Shaping a minibinder for a streptococcal DUF1697 protein

The target is a DUF1697 domain-containing protein from Streptococcus: MKGRGHMKTYICLLRGVNVGGKNRLSMTELKSVMEDAGCCDVKTYINSGNIIFRSSEEKLQEFCQDLIRKQFGLEIACQIISAEEVFAMAEQAPGWFNKTSDSKHNAIFSIAPWKAQDIIKRMPDIKSDIEQLVAVEHVLFWTCPKKDFSKTTYGKLAAKADVYAMTTVRNGNTFFKLVSLARDYEERFGS

The starting design is a 63-residue minibinder: MSEAQAQVRFLLENEGEESPRIKKRGNRLRINFKGDDDFTAYVDIEDEEEYKAIKKEIKEMYK

Folding the sequences together gives this model.
């Protein structure tokens, strides 16, 4: 009836935690709380709220958000990505993504129920001479030269508070670290 | 909040585990982030008052 085939590898991306003194959330306590709630092999990566774990829970976004509210008193939006999904994202990343150090590279994740296209619809057009954007179902891959950041459309994402709240953002180095962690988990635990 | 403040916050949420160093360079704010790859960003600002407001916000965020 129920078996090991229900356990899958997931990444939880928290929005807006541990930015300076705001939304302080101990990653060590979060790991313990998630383990006590039935998540397995929980590991956190850096203080920006990246958690990789194994679970059979079906409504993980609600589960994680409710757990954080209950145990920490914080209302933190999150996006849940399966290992399969993050591998597909990496396969579809444009060739320029994270390739040069003179450019800023972001993976802009949409937070369910929103999709990457919902963000695009609500943002002005990019300035294609100084930024590039490629949408995959739940992530936007974005780049601009570092010198042009303040002039770009997506460098101003946070100025559109309603749209920004639909996203959680990671730089290119973090994105590929998360892919690597998911791959390690699938080698160790995958079925 | 101003466009400059929003852009700084966007950078901080991506790069800002540690407090960045900032300086005013003419009508631009220069922000230096430390991490795996050191990163310097420039953000257009309108005046000294905007610079002071951003500097104060960063200082409060990381105290």
């Amino acid at each position: 009836m129920k078996g090991r085939g229900h356990m899958k590898t997931y990444i939880c991306l928290l929005r807006g935690v541990n930015v300076g003194g705001k939304n302080r959330l101990s990653m060590t306590e979060l790991k313990s709380v998630m383990e006590d709630a039935g998540c397995c092999d929980v590991k956190t990566y850096i203080n920006s709220g990246n958690i990789i774990f194994r679970s059979s829970e079906e409504k993980l976004q609600e589960f994680c958000q409710d757990l954080i509210r209950k145990q920490f008193g914080l209302e933190i939006a999150c996006q849940i990505i399966s290992a399969e999904e993050v591998f597909a994202m990496a396969e579809q990343a444009p060739g320029w993504f994270n390739k040069t150090s003179d450019s800023k590279h972001n993976a802009i994740f949409s937070i369910a129920p929103w999709k990457a296209q919902d963000i695009i619809k609500r943002m002005p057009d990019i300035k294609s001479d100084i930024e590039q954007l490629v949408a995959v179902e739940h992530v936007l891959f974005w780049t601009c030269p570092k010198k042009d950041f303040s002039k770009t459309t997506y460098g101003k994402l946070a100025a559109k508070a309603d749209v920004y709240a639909m996203t959680t953002v990671r730089n290119g180095n973090t994105f590929f670290k998360l892919v690597s962690l998911a791959r390690d988990y699938e080698e160790r635990f995958g079925s | 909040m101003s466009e400059a403040q929003a852009q700084v916050r966007f950078l901080l949420e991506n790069e800002g585990e540690e407090s960045p160093r900032i300086k005013k360079r003419g009508n631009r704010l220069r922000i230096n982030f430390k991490g795996d790859d050191d990163f310097t960003a420039y953000v257009d600002i309108e005046d000294e008052e905007e610079y002071k407001a951003i500097k104060k916000e960063i200082k409060e965020m990381y105290k």

The binder's first helix lies across a hydrophobic patch formed by the target's Phe149, Leu157, Ala158, Tyr164 and Val169. Nearby, target Lys104, Lys146 and Lys156 supply positive charge. The binder's third strand reaches Lys146, and its second helix meets a target loop running from Val19 to Gly21.

All structures and outcomes here are computed predictions, not measurements. Each mutant is made from, and compared with, the best design so far, called the template. Residues numbered above 63 always belong to the target.

1. Do methionine in place of Gln7 and isoleucine in place of Leu11 weaken predicted binding? No, it looks unaffected, and the template stays. In the first helix, Met7 still touches target Ser150 and Lys156 but gives up glutamine's contact with Phe149 and its hydrogen bond to the Ser150 backbone. Ile11 rests on Phe149 as leucine does.

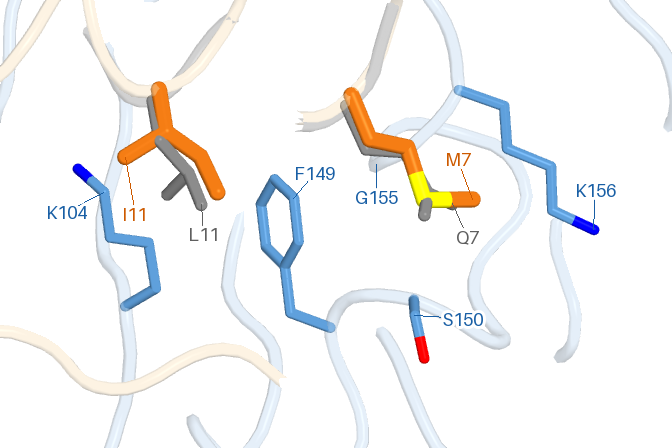
Methionine in place of Gln7 and isoleucine in place of Leu11 near target Phe149, Ser150 and Lys156, with old side chains gray, new ones orange and target residues blue. Each close-up shows one of several predicted models, with close polar atoms joined by dashes; the text goes by what most predictions agree on, which may be fewer bonds.

2. Is threonine in place of Gln7, with tryptophan in place of Phe39, a neutral change? Yes, it is predicted to be neutral, and neither edit is kept. Thr7 touches target Phe149 and Ser150 without glutamine's hydrogen bond. On the third strand, the larger ring of Trp39 meets the same Lys104 and Lys146 as before.

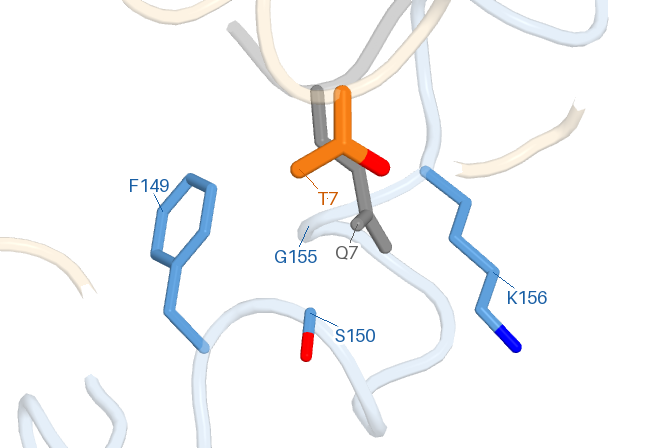
Threonine in place of Gln7, beside target Phe149, Ser150 and Lys156.

3. Does the mutant with alanine in place of Met1 and leucine in place of Gln7 gain or lose affinity? Neither: computed affinity is conserved, so the template stands. Neither residue at position 1 has a lasting hold on the target. Leu7 lies against Phe149 and Ser150, again suggesting that glutamine's hydrogen bond is dispensable.

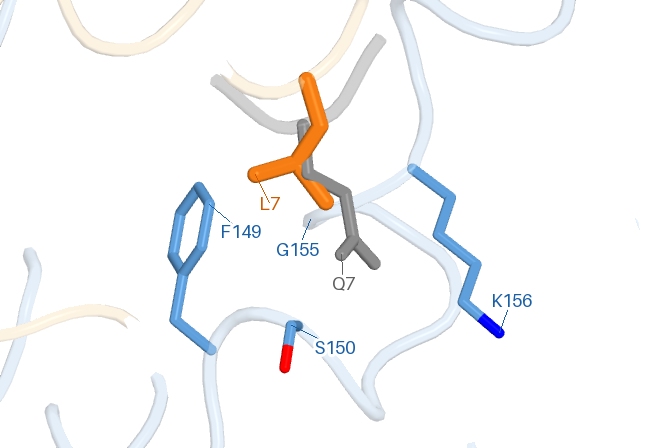
Leucine in place of Gln7, beside target Phe149, Ser150 and Lys156.

4. Do tyrosine in place of Asp38 and tryptophan in place of Phe39 make a better or a worse binder? Neither: the modelled binder stays comparable, and the edits are dropped. Loop residue Asp38 only grazes target Lys146, whereas Tyr38 hydrogen-bonds to it through the backbone, which needs no particular side chain. Trp39 adds contact with Phe149, but the extra aromatic bulk brings no evident benefit.

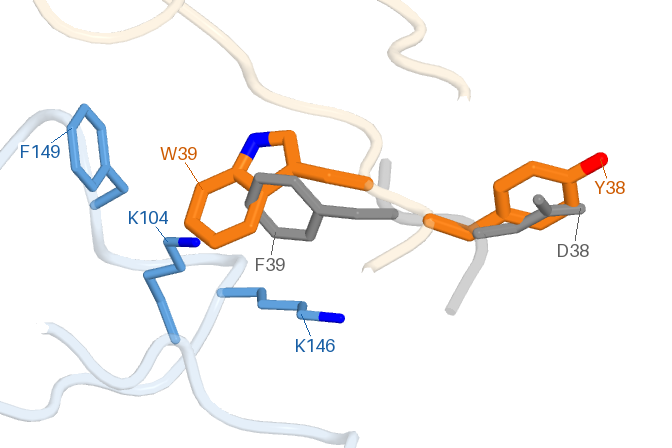
Tyrosine in place of Asp38 and tryptophan in place of Phe39, with target Lys104, Lys146 and Phe149.

5. Is asparagine in place of Met61 harmful or helpful? Neither, by prediction, so methionine stays. In the second helix, Met61 touches target Val19 and shares a backbone hydrogen bond with target Gly21. Asn61 keeps the Val19 contact and bonds to the backbone of neighbouring Gly20 instead, apparently an even trade.

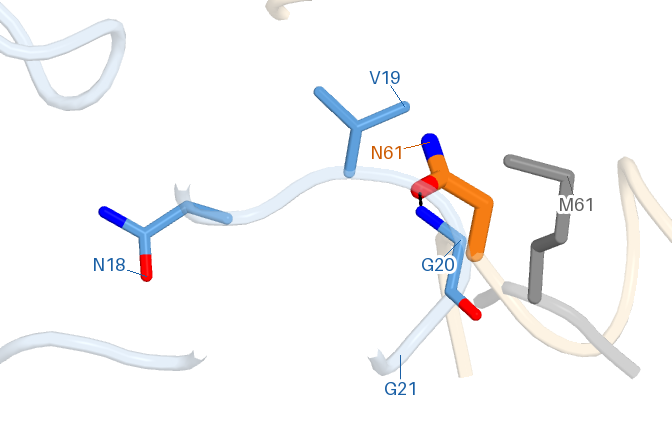
Asparagine in place of Met61, beside target Val19, Gly20 and Gly21.

6. Do aspartate in place of Glu3 and serine in place of Gln7 weaken predicted binding? No, they strengthen it, and this mutant becomes the template. Glu3 merely rests against target Lys156, while the shorter Asp3 also forms a salt bridge with it. Ser7 still touches Phe149 and Ser150, but hydrogen-bonds to the backbone of Gly155 in place of Ser150. Shorter side chains may fit this end of the helix better, though neither edit can be credited alone.

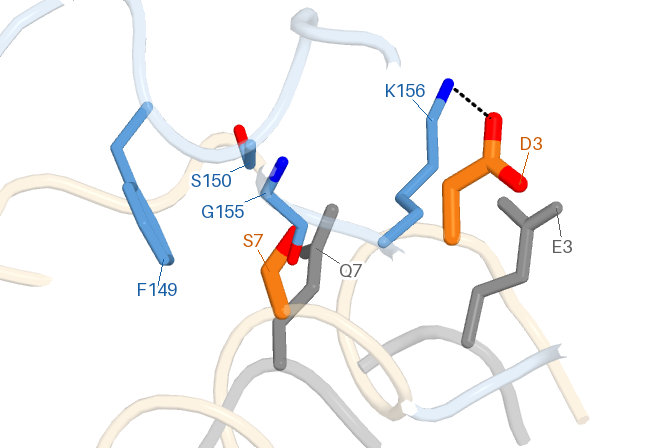
Aspartate in place of Glu3 and serine in place of Gln7, with target Ser150, Gly155 and Lys156.

7. Is methionine in place of Phe10 a neutral change? No, it is predicted to be beneficial, and it carries forward. This first-helix position faces the hydrophobic patch. Methionine keeps target Leu157 and Tyr164, leaves Lys104, Phe149 and Val169, and picks up Gly155 and Ala158. Binder Glu15 also regains a hydrogen bond to Asn171. A flexible chain may settle into the patch more easily than a rigid ring.

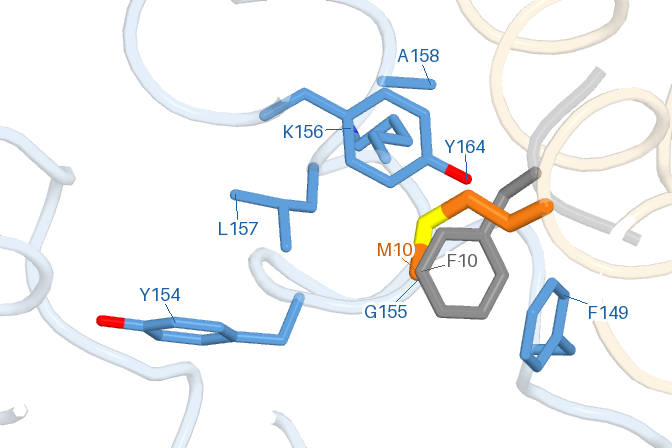
Methionine in place of Phe10, among target Phe149, Leu157, Ala158 and Tyr164.

8. With leucine in place of Ala6, does the binder gain or lose affinity? Neither: predicted affinity holds steady, and alanine stays. From the first helix, Ala6 touches target Ala158 and Ala159, while leucine touches only Ala159. The larger side chain seems to find nothing more to fill.

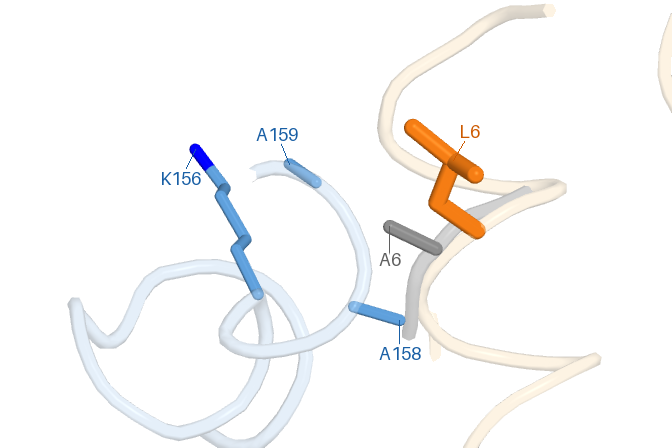
Leucine in place of Ala6, near target Lys156, Ala158 and Ala159.

9. Is the binder better or worse with isoleucine in place of Leu12 and glutamate in place of Tyr42? It is predicted to be better, and both edits join the template. Position 12 only brushes target Val19 either way. On the third strand, Glu42 preserves tyrosine's backbone pairing with Lys146 and its contact with Lys147, while binder Asp38 gains a salt bridge to Lys146. Added negative charge plausibly suits these lysines, although the edits are not tested separately.

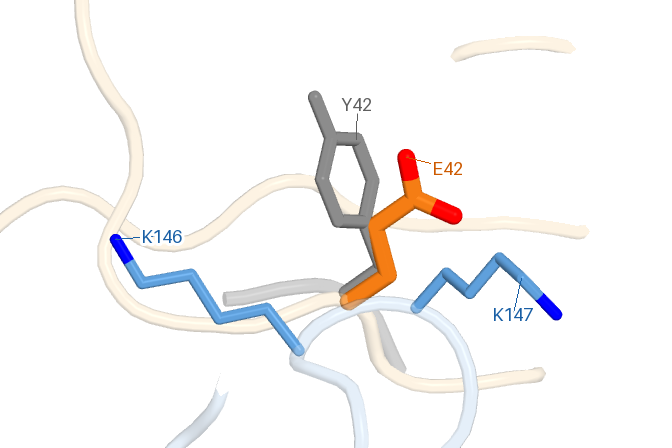
Glutamate in place of Tyr42, beside target Lys146 and Lys147.

10. Are valine in place of Met10 and proline in place of Glu15 harmful or helpful? Very harmful, the prediction says, and both are discarded. Val10 stays on the patch but no longer reaches target Tyr164. Pro15 loses glutamate's salt bridge to Lys104 and hydrogen bond to Asn171. Valine and especially proline are also poor helix formers, so either edit could contribute.

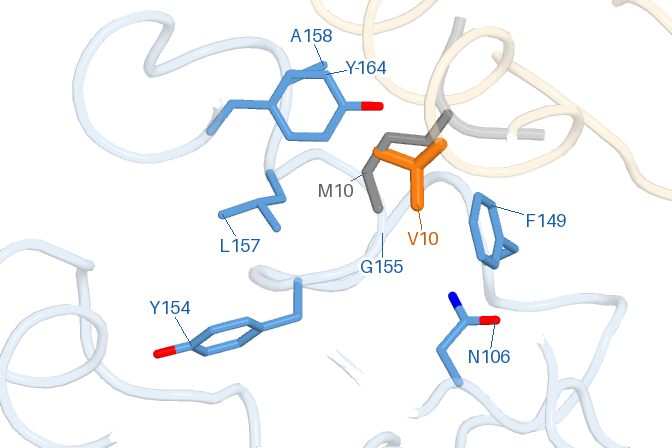
Valine in place of Met10, among target Phe149, Leu157, Ala158 and Tyr164.

11. Do aspartate in place of Arg28 and glutamine in place of Ala41 weaken predicted binding? Yes, greatly, so the template is unchanged. Replacing Arg28, on the second strand, removes a positive charge near target Lys151 but also a hydrogen bond to the Lys147 backbone. Gln41 bonds to the Lys146 backbone instead of resting on Phe149 as alanine does. Binder Asp38 and Glu42 lose their bonds to Lys146, suggesting that the third strand is displaced.

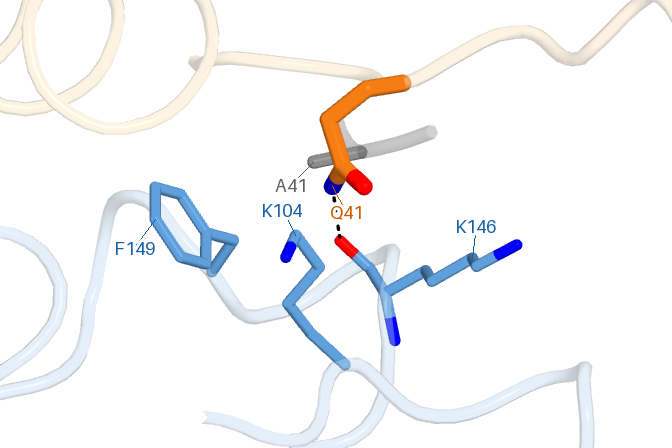
Glutamine in place of Ala41, with target Lys104, Lys146 and Phe149.

12. Is glutamate in place of Asp38, with arginine in place of Phe39, a neutral change? No, it is computed to be detrimental and is not kept. Glu38 bonds to target Lys104 and Asn173 at the expense of aspartate's salt bridge with Lys146. Arg39 loses phenylalanine's hold on Lys146 and brings positive charge toward the lysines, which may add to the cost.

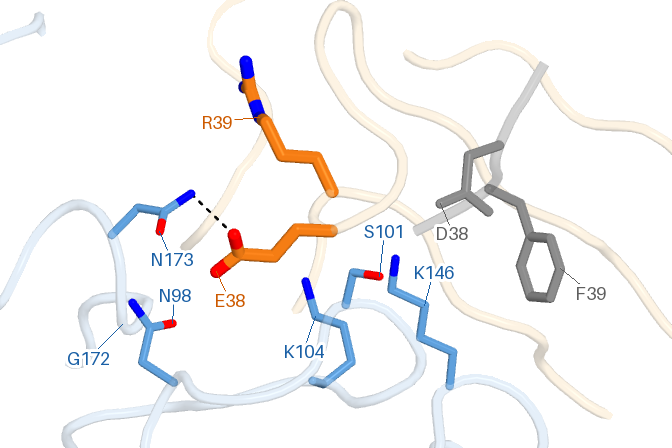
Glutamate in place of Asp38 and arginine in place of Phe39 near target Lys104, Lys146 and Asn173, with the old binder laid onto the new pose.

13. Does the mutant with glutamate in place of Ser7 and aspartate in place of Thr40 gain or lose affinity? It loses predicted affinity and is set aside. Glu7 trades serine's hydrogen bond to target Gly155 for one to Ser150 and a salt bridge with Lys156, but binder Asp3 no longer nestles against that lysine. Asp40 lacks threonine's close contact with Lys104, and the Asp38 salt bridge disappears. The new acids may disturb more than they add.

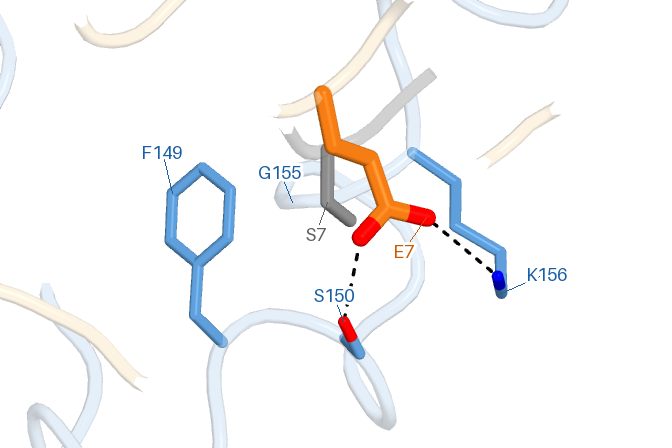
Glutamate in place of Ser7, beside target Ser150, Gly155 and Lys156.

14. Do serine in place of Asn14 and valine in place of Ile45 give a better or a worse binder? A better one, as modelled, and it becomes the template. Asn14 leans on target Val169, whereas Ser14 hydrogen-bonds to Lys104 and, through its backbone, to Asn171. Binder Met10 and Glu13 now reach Val169. Loop position 45 stays clear of the target either way, so serine is the likelier cause, though it is not tested alone.

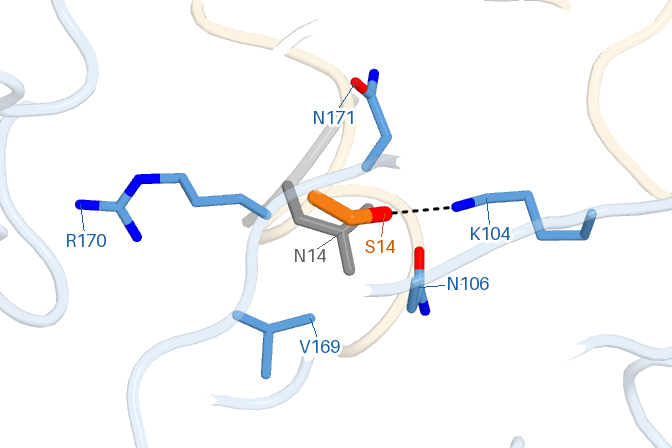
Serine in place of Asn14, with target Lys104, Val169 and Asn171.

15. Are arginine in place of Glu17 and histidine in place of Met61 harmful or helpful? Strongly harmful, by prediction, and neither survives. Loop residue Glu17 hydrogen-bonds to both the side chain and backbone of target Asn47, which arginine abandons for target Tyr45 and Ile46. His61 swaps the backbone pairing with target Gly21 for bonds to target Asn18 and Gly20. The new contacts appear to be poor substitutes.

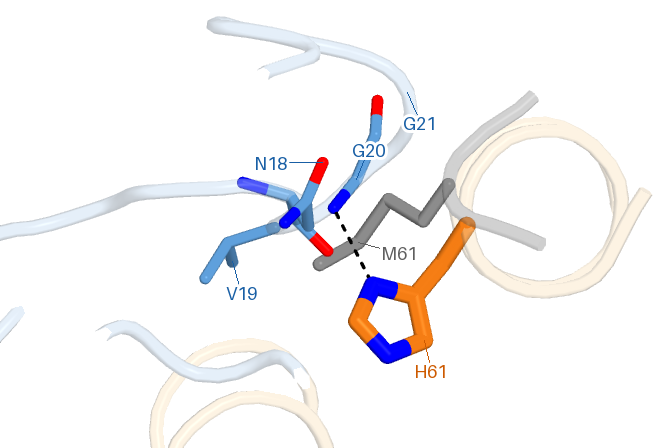
Histidine in place of Met61 beside target Asn18 to Gly21, with the old binder laid onto the new pose.

16. Do alanine in place of Arg9 and histidine in place of Glu15 weaken predicted binding? Yes, they do, and the template holds. Position 9 only skims target Ala158 and Tyr164 with either residue. His15 loses glutamate's salt bridge to Lys104 and hydrogen bond to Asn171, so the missing acid is the more plausible explanation.

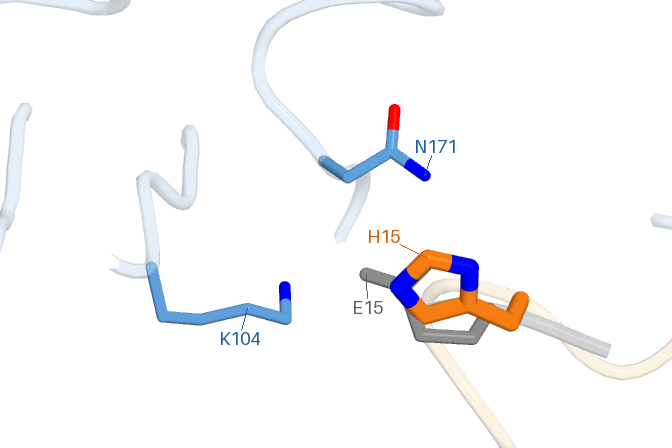
Histidine in place of Glu15, near target Lys104 and Asn171.

17. Is threonine in place of Glu15, with proline in place of Asp38, a neutral change? No, it is predicted to be severely detrimental and is dropped. Thr15 scarcely reaches glutamate's partners, target Lys104 and Asn171, and Pro38 offers Lys146 only a backbone hydrogen bond. Losing the salt bridges to both lysines at once probably accounts for much of the damage.

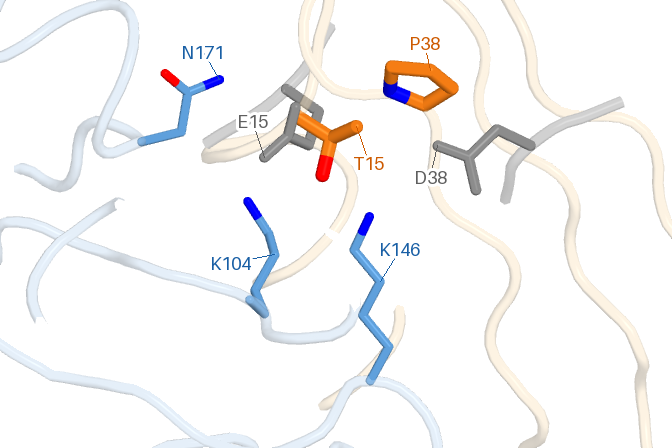
Threonine in place of Glu15 and proline in place of Asp38, with target Lys104, Lys146 and Asn171.

The best design overall is mutant 14, which carries Asp3, Ser7, Met10, Ile12, Ser14, Glu42 and Val45. It is predicted to bind far better than the start, with a confidently modelled interface.

Its sequence is: MSDAQASVRMLIESEGEESPRIKKRGNRLRINFKGDDDFTAEVDVEDEEEYKAIKKEIKEMYK

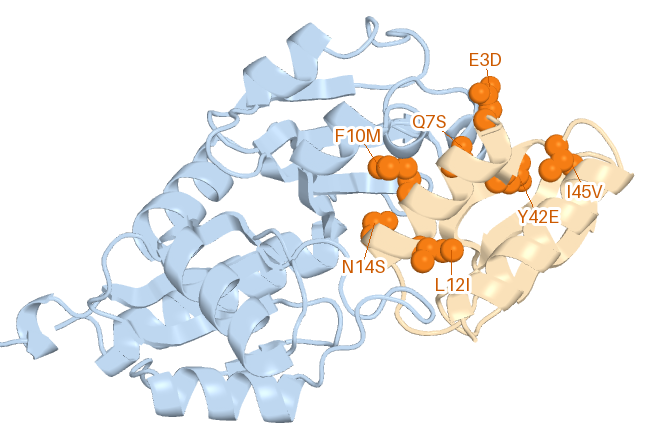
The final complex, with the target pale blue, the binder pale orange and the side chains that differ from the start as orange spheres.

For this target, the predictions favor a first helix with modest hydrophobic side chains on the patch: Ala6, Leu11 and a flexible Met10, the only gain traced to a single edit. Small polar residues at positions 7 and 14 accompany the other gains along this helix. Around that core, the predictions favor precisely placed acids, with binder Asp3 at target Lys156, Glu15 at Lys104 and Asn171, Asp38 at Lys146, and Glu17 at target Asn47. The third strand fares best with a small Ala41 against Phe149 and with Glu42 beside Lys147, its backbone paired with Lys146.

Extra bulk at binder positions 6 and 39 brings no predicted gain, and added negative charge is no guarantee of one. The changes to avoid, all judged from paired edits, are those that remove the acids at positions 15 and 17, break the Asp38 salt bridge, or pull the third strand away from target Lys146.